# Nanobody changes against an HTH hxlR-type domain-containing protein

The target is an HTH hxlR-type domain-containing protein from Actinomycetes.

Target sequence: MASRGPLDPRCGIARSLDLLGERWALLVVREALLGHTRFSQFRARLGLSPDVLTARLDSLVAAGVLERSTYREDGARERVEYLLTDAGRNLAPVLAALAVWGDEHDPHPDGAARRFSVAASGEPVRVAFVTGDGHVVEPADVEMVPRAGD

Starting nanobody, numbered sequentially rather than by an antibody scheme: QVQLQESGGGLVQAGGSLRLSCAASEHTDDLAVMGWFRQAPGKEREFVAAIYLFDDSTYYADSVKGRFTISRDNAKRTQYLQMSSLKPEDTAVYYCAADEDGMYFTDPDDYDYWGQGTQVTVSS

This is the structural model for those sequences.
């Protein structure tokens, strides 16, 4: 659901929800991060009706998260793939944080469905707050503060 | 590459039933949707029904809902259109169609593979 009304126009969280807050939007991005690019692939993974999935893909393209790319095989009509943009790929840490939060606060009895790893080595990774010096800070020690007078 | 062949058309009285079949010549692993379209003389080809191969979900034109049922048998690479409570307005050439994507499943221009058609005539 896109947010409307008297929101601070500088709030990045609110602006992100205007683009991504519709049901299924981040789940489509999850499937794209797994390498799926075609409408039929998204349909099979998510079980959405064609109309709902079409609307979600269109809005993610309009938001700059996905882009359309066309190709044609011999004897076939032109086909469309949906590819992640750089902005779309940058949602990976957001999805990882959501997955960790969900696994902690609404756990499934069979455990977590996904893990995150370094692609080349398979080394497990986690999402963390890191200072400018490279030190990891636990969430309990982090606070959100207003931006002071620049 | 995929070839589709319809069968089962014919002449039937209003109120009657008919079952159309559509056999694929090759393995259907790459197909996402199969469907039926029909064309009456002097009219454009119109959507009748579709089935998505992953989950067997089905979609129907309003004019046939409750009367027609689309189904398939993956082992035989065949889909079926069971038509019941037929009306003279259902008289048309019926075409089987298939596509690898299925985004705009009611639009005949979005289907790559077509059969040659089978005539269904419903007499009053």
């Amino acid at each position: 659901m896109a947010s409307r009304g008297p929101l601070d126009p500088r709030c990045g969280i609110a602006r992100s929800l205007d683009l991504l807050g519709e049901r299924w939007a981040l789940l489509v991005v999850r499937e794209a991060l797994l390498g799926h690019t075609r409408f039929s692939q998204f349909r099979a993974r998510l079980g959405l009706s064609p109309d709902v999935l079409t609307a979600r893909l269109d809005s993610l393209v309009a938001a700059g998260v996905l882009e359309r790319s066309t190709y044609r095989e011999d004897g076939a009509r032109e086909r469309v793939e949906y590819l992640l943009t750089d902005a779309g790929r940058n949602l990976a840490p957001v999805l990882a944080a959501l997955a960790v939060w969900g696994d902690e606060h609404d756990p499934h009895p069979d455990g977590a469905a996904r893990r995150f790893s370094v692609a080349a080595s398979g080394e497990p990774v986690r999402v963390a707050f890191v200072t400018g010096d490279g030190h990891v800070v636990e969430p309990a020690d982090v606070e959100m503060v207003p931006r002071a007078g620049d | 590459q995929v070839q589709l062949q319809e069968s089962g058309g014919g002449l039937v009285q209003a109120g009657g039933s008919l079952r159309l079949s559509c056999a694929a010549s090759e393995h259907t692993d790459d197909l996402a949707v199969m469907g039926w379209f029909r064309q009456a003389p002097g009219k454009e080809r119109e959507f009748v029904a579709a089935i998505y191969l992953f989950d067997d979900s089905t979609y129907y034109a309003d004019s046939v809902k409750g009367r027609f049922t689309i189904s398939r048998d993956n082992a035989k690479r065949t889909q079926y259109l069971q038509m019941s409570s037929l009306k003279p307005e259902d008289t048309a050439v019926y075409y089987c169609a298939a596509d690898e994507d299925g985004m705009y499943f009611t639009d005949p221009d979005d289907y790559d593979y077509w059969g040659q058609g089978t005539q269904v005539t419903v007499s009053s």

All structures and outcomes here are computed predictions, with no experiment to confirm them.

## Step 1: D101Y

Q: Is the D101Y variant predicted to outperform the starting design at binding?

A: No, it underperforms. The binder is not reliably placed on the target with either aspartate or tyrosine at this CDR3 position, so contacts cannot explain the drop. The starting design remains the template, the best design so far, on which the next change is made.

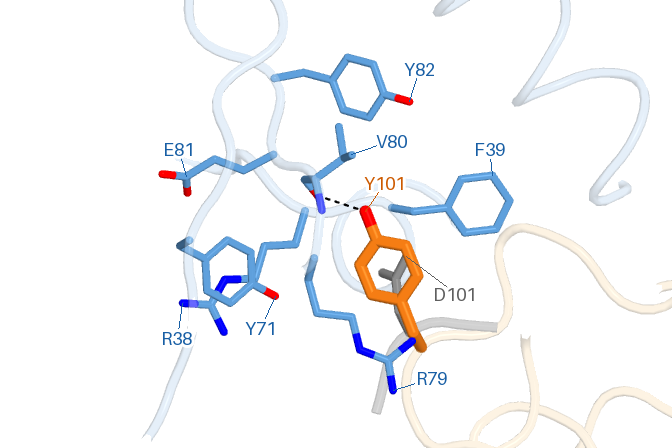
D101Y near target Arg38, Phe39, Arg79 and Tyr82, with the old side chain gray, the new one orange and target residues blue. These views use one predicted model apiece and draw its polar contacts as dashes; the description keeps to bonds found in a majority of the models.

## Step 2: M103R

Q: Would M103R be expected to mature affinity?

A: No, predicted affinity stays about flat. Trading a CDR3 methionine for a long, positive side chain leaves the binding mode unresolved, and the change is not kept.

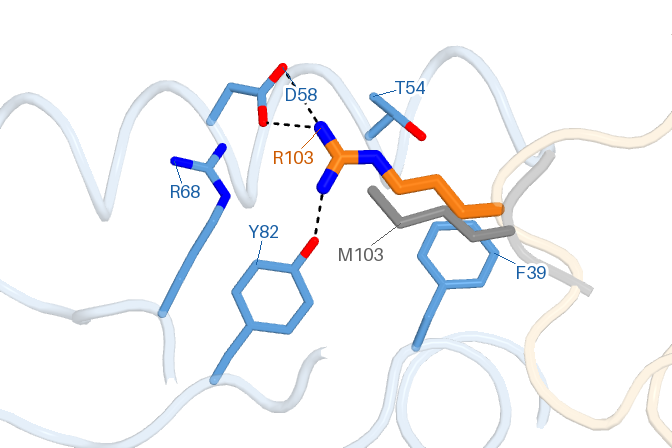
M103R with target Phe39, Thr54, Asp58, Arg68 and Tyr82.

## Step 3: M103F

Q: Should the M103F variant be considered a predicted downgrade from the template?

A: Yes, a downgrade. A rigid aromatic ring replaces the flexible methionine, but the binder's placement is too uncertain to show why that hurts.

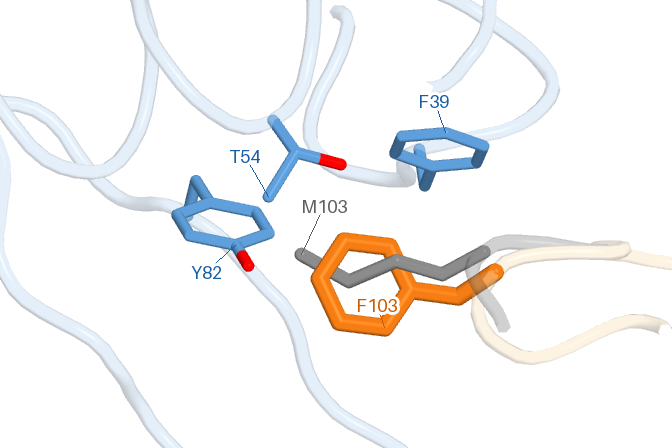
M103F with target Phe39, Thr54 and Tyr82.

## Step 4: E100D

Q: True or false: the E100D variant is expected to outperform the template in binding the target.

A: False, the two roughly tie. This CDR3 side chain becomes shorter while keeping its charge, and neither version docks convincingly. The binder retains Glu100.

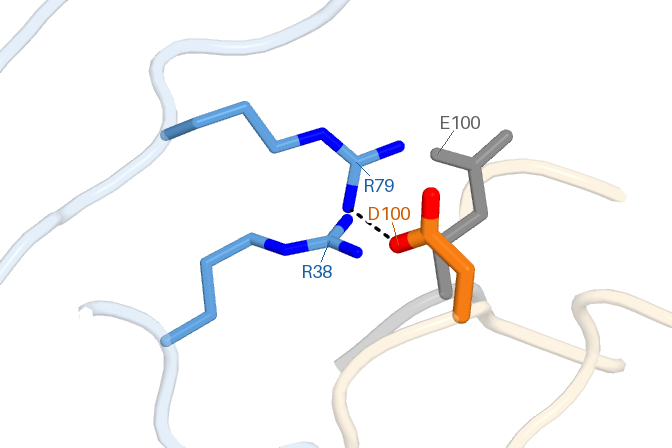
E100D with target Arg38 and Arg79.

## Step 5: Y59G

Q: Does the Y59G variant outperform the template in modelled binding?

A: No, it underperforms. Glycine removes a CDR2 ring and may loosen the backbone, though without a dependable pose the cause is unknown. The binder keeps Tyr59.

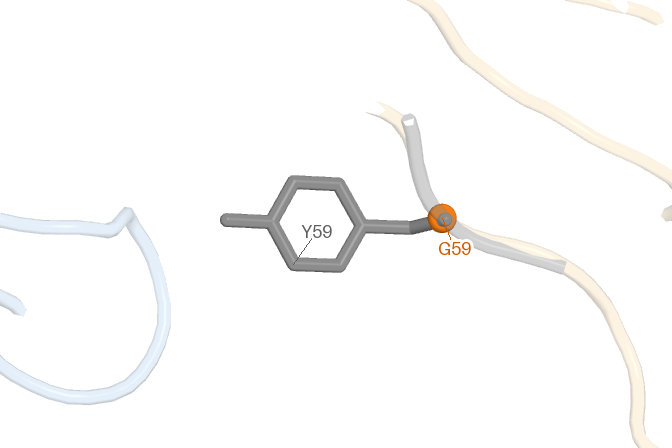
Y59G, with the old binder laid onto the new pose and no target residue close enough to draw.

## Step 6: M103Y

Q: Would M103Y be predicted to mature affinity?

A: No, it erodes predicted affinity. There are no trustworthy contacts to compare, but the similar result with phenylalanine suggests that a ring is a poor fit at binder position 103.

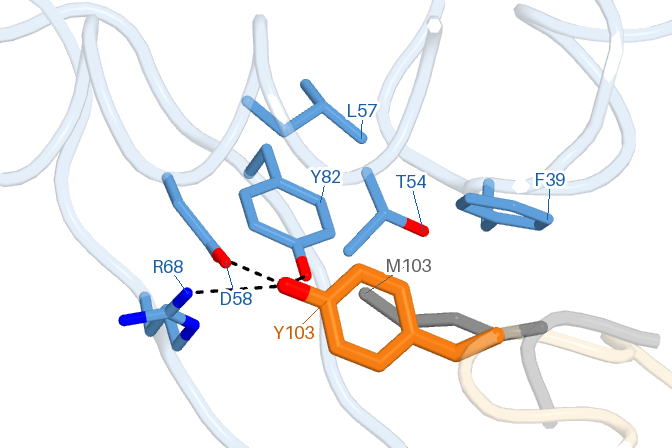
M103Y among target residues including Phe39, Thr54, Leu57 and Tyr82.

## Step 7: M103Q

Q: Do the predictions make M103Q a downgrade from the template?

A: No, an upgrade, and it becomes the new template. The binder now takes up a defined pose, in which its Gln103 rests against target Phe39 and Tyr82 and hydrogen-bonds to target Thr54 and Tyr82.

Glutamine is about as long as methionine but ends in an amide that can both donate and accept hydrogen bonds. That probably suits the two target hydroxyls better than methionine, a bulky ring or the longer, charged arginine does.

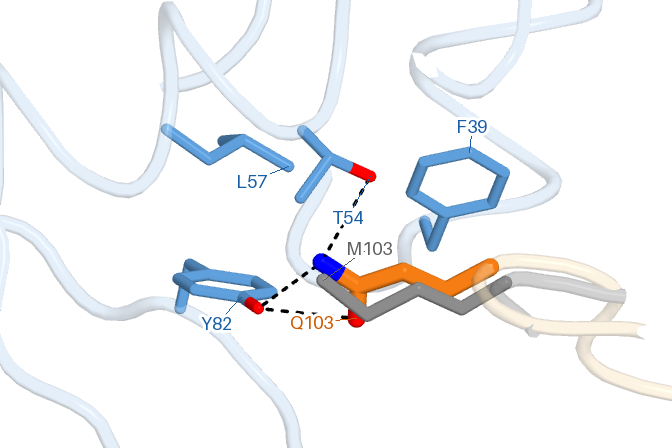
M103Q with target Phe39, Thr54, Leu57 and Tyr82.

## Step 8: D55T

Q: True or false: the D55T variant is predicted to bind better than the template.

A: False, it underperforms. In CDR2, binder Asp55 forms a salt bridge with Arg43 on a target helix. Threonine still hydrogen-bonds to that arginine, but a neutral hydroxyl seems a poor substitute for an opposite charge.

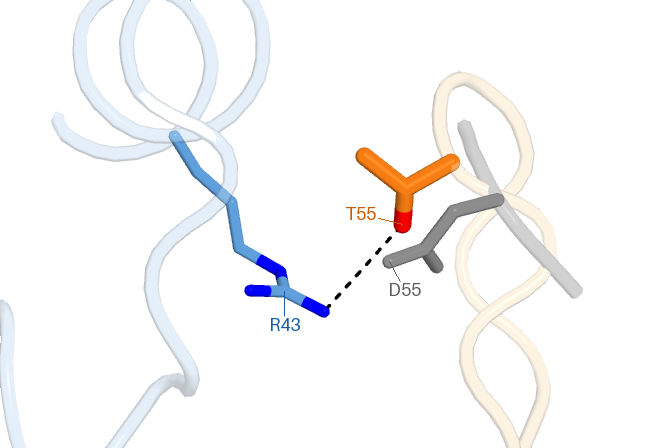
D55T with target Arg43.

## Step 9: D55I

Q: Is the D55I variant computed to outperform the template at binding?

A: No, it underperforms. Isoleucine cannot form the salt bridge to target Arg43, and the pose becomes uncertain. Both replacements point to a need for negative charge here, so binder Asp55 stays.

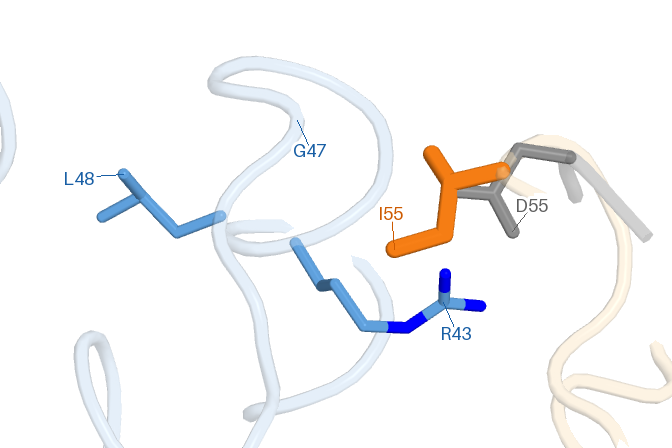
D55I with target Arg43, Gly47 and Leu48.

## Step 10: S57N

Q: Would S57N count as an affinity-maturing change in the predictions?

A: No, computed affinity is essentially flat. Binder Ser57 in CDR2 hydrogen-bonds to target Arg43, whereas asparagine only grazes it. This bond appears to matter less than the neighbouring salt bridge. The template keeps serine.

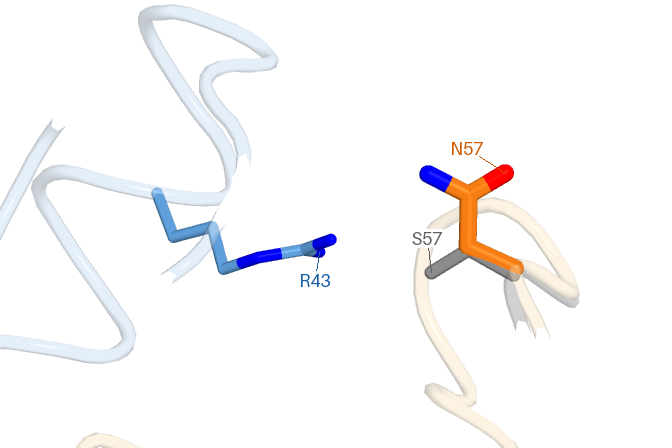
S57N with target Arg43.

## Step 11: G102E

Q: Should we expect the G102E variant to be a downgrade from the template?

A: Yes, a large predicted downgrade. Binder Gly102 in CDR3 lightly brushes target Phe39 and Pro50, and with glutamate the binder no longer docks reliably. There may be no room for a charged side chain, or the loop may need glycine's backbone freedom.

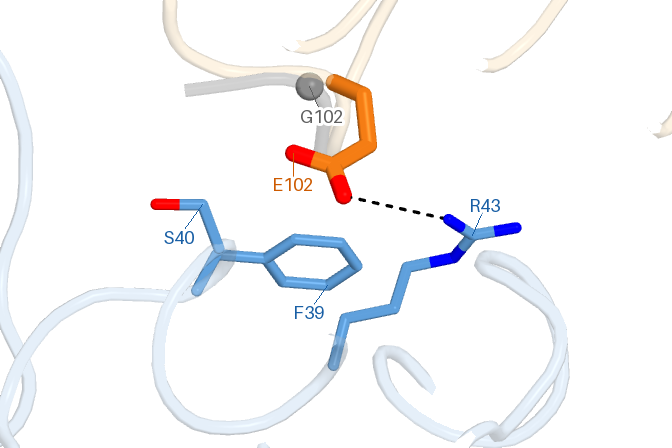
G102E with target Phe39, Ser40 and Arg43.

## Step 12: Y104D

Q: True or false: the Y104D variant would outperform the template in predicted binding.

A: False, it would underperform. Binder Tyr104 in CDR3 lies against target Thr54, while the shorter aspartate finds no consistent partner. Binder Asp101 gains packing against target Phe39 and hydrogen bonds to the backbone of Phe39 and Ser40, but these apparently do not make up for the missing ring.

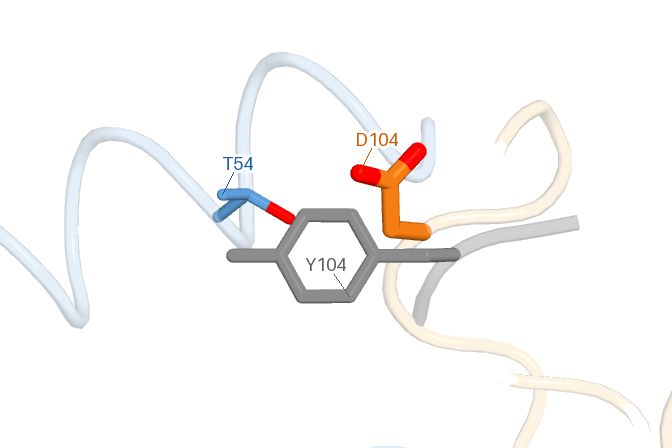
Y104D with target Thr54.

## Step 13: Y111W

Q: Does the Y111W variant outperform the template in computed binding?

A: Yes, it outperforms, and Y111W joins M103Q in the template. Tyrosine and tryptophan at this CDR3 position both only skim target Arg77, so direct contact does not explain the gain.

Elsewhere, binder Tyr59 gains a hydrogen bond to target Arg43, and binder Asp101 settles against target Phe39 and hydrogen-bonds to the Ser40 backbone. The larger ring may act indirectly, by adjusting how the loop sits.

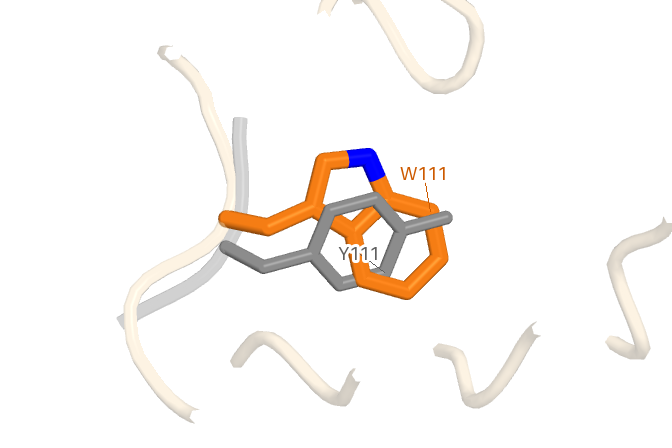
Y111W, with no target residue near enough to draw.

## Step 14: F54S

Q: Would F54S be expected to mature affinity?

A: Yes, predicted affinity improves by a large margin, and the change is carried forward. Binder Phe54 in CDR2 leans on target Ala44. Serine preserves that contact and adds a hydrogen bond to target Arg43, so a small polar group probably fits beside this arginine better than a large hydrophobic one.

The contacts that binder Tyr59 and Asp101 gained in the previous step disappear, which suggests that they are dispensable.

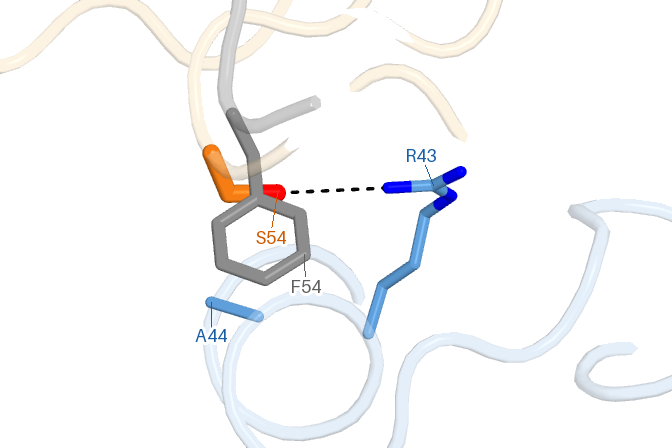
F54S with target Arg43 and Ala44.

## Step 15: Q103E

Q: Should the Q103E variant be considered a predicted downgrade from the template?

A: Yes, a downgrade. Glutamate keeps the contact with target Phe39 and the hydrogen bond to Tyr82, against which it also packs, but loses the bond to target Thr54. Binder Tyr59 also comes away from target Ser49, while binder Asp101 regains its bond to the target Ser40 backbone.

The two side chains have nearly the same shape, so the added charge or the missing hydrogen-bond donor is the likely cause. Glutamine stays.

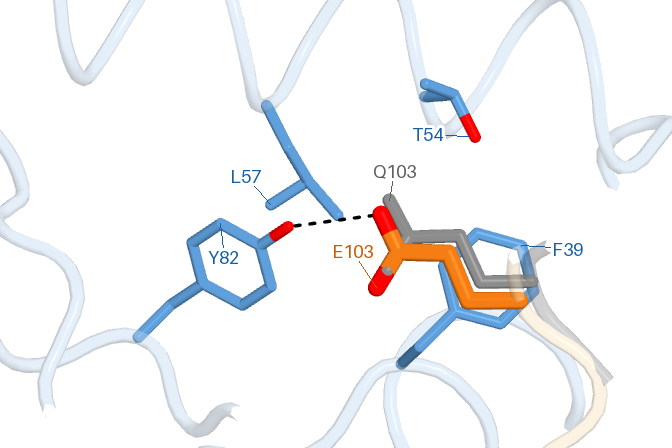
Q103E with target Phe39, Thr54, Leu57 and Tyr82.

## Step 16: G102D

Q: True or false: the G102D variant is predicted to outperform the template in binding the target.

A: False, it falls far short. Glycine's light contact with target Phe39 and Pro50 gives way to an unresolved pose, just as with glutamate. Since both replacements are acidic, the effects of charge, bulk and backbone shape cannot be separated.

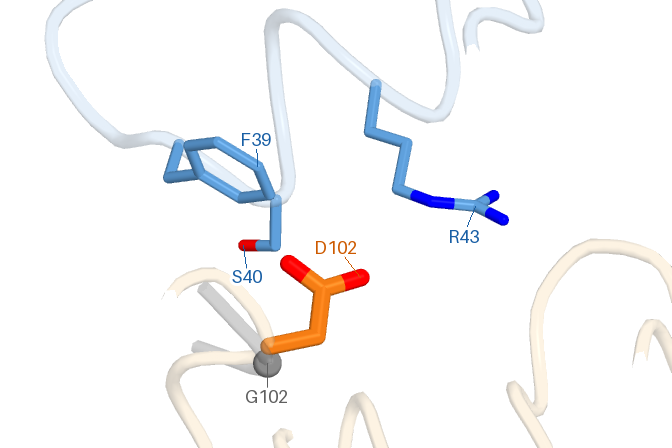
G102D with target Phe39, Ser40 and Arg43.

## The resulting design: F54S/M103Q/Y111W

The best design overall carries F54S/M103Q/Y111W. It is predicted to bind far better than the starting nanobody, although confidence in its modelled interface is only moderate.

Final sequence: QVQLQESGGGLVQAGGSLRLSCAASEHTDDLAVMGWFRQAPGKEREFVAAIYLSDDSTYYADSVKGRFTISRDNAKRTQYLQMSSLKPEDTAVYYCAADEDGQYFTDPDDWDYWGQGTQVTVSS

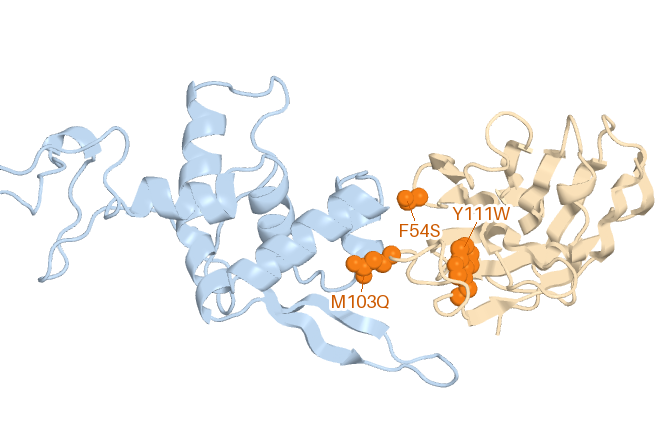
The whole final complex, with the target pale blue, the binder pale orange and the F54S/M103Q/Y111W side chains as orange spheres.

## What this target wants from a binder

In CDR2, the predictions favor polar partners around target Arg43: a negative Asp55 for the salt bridge and a small Ser54 for a hydrogen bond. Binder Ser57 adds another bond, though asparagine does about as well. Binder Tyr52 packs against target Arg43 and Pro50, and binder Tyr59 against target Ser49 and Pro50.

In CDR3, they favor Gly102 followed by the neutral amide of Gln103, which links target Thr54 and Tyr82 beside Phe39. The rings of binder Tyr104 and Phe105 cover target Thr54 and Pro50, respectively, and tryptophan is preferred at binder position 111, perhaps indirectly. Binder Asp99 and Asp112 form salt bridges with target Arg77 and Arg79, and binder Glu100 with Arg79, although no step tests removing these charges.

The predictions disfavor acids at binder positions 102 to 104, phenylalanine or tyrosine at 103, and loss of the charge at 55. Y59G and D101Y also fare worse, though both are tried only on the starting design, whose pose is uncertain.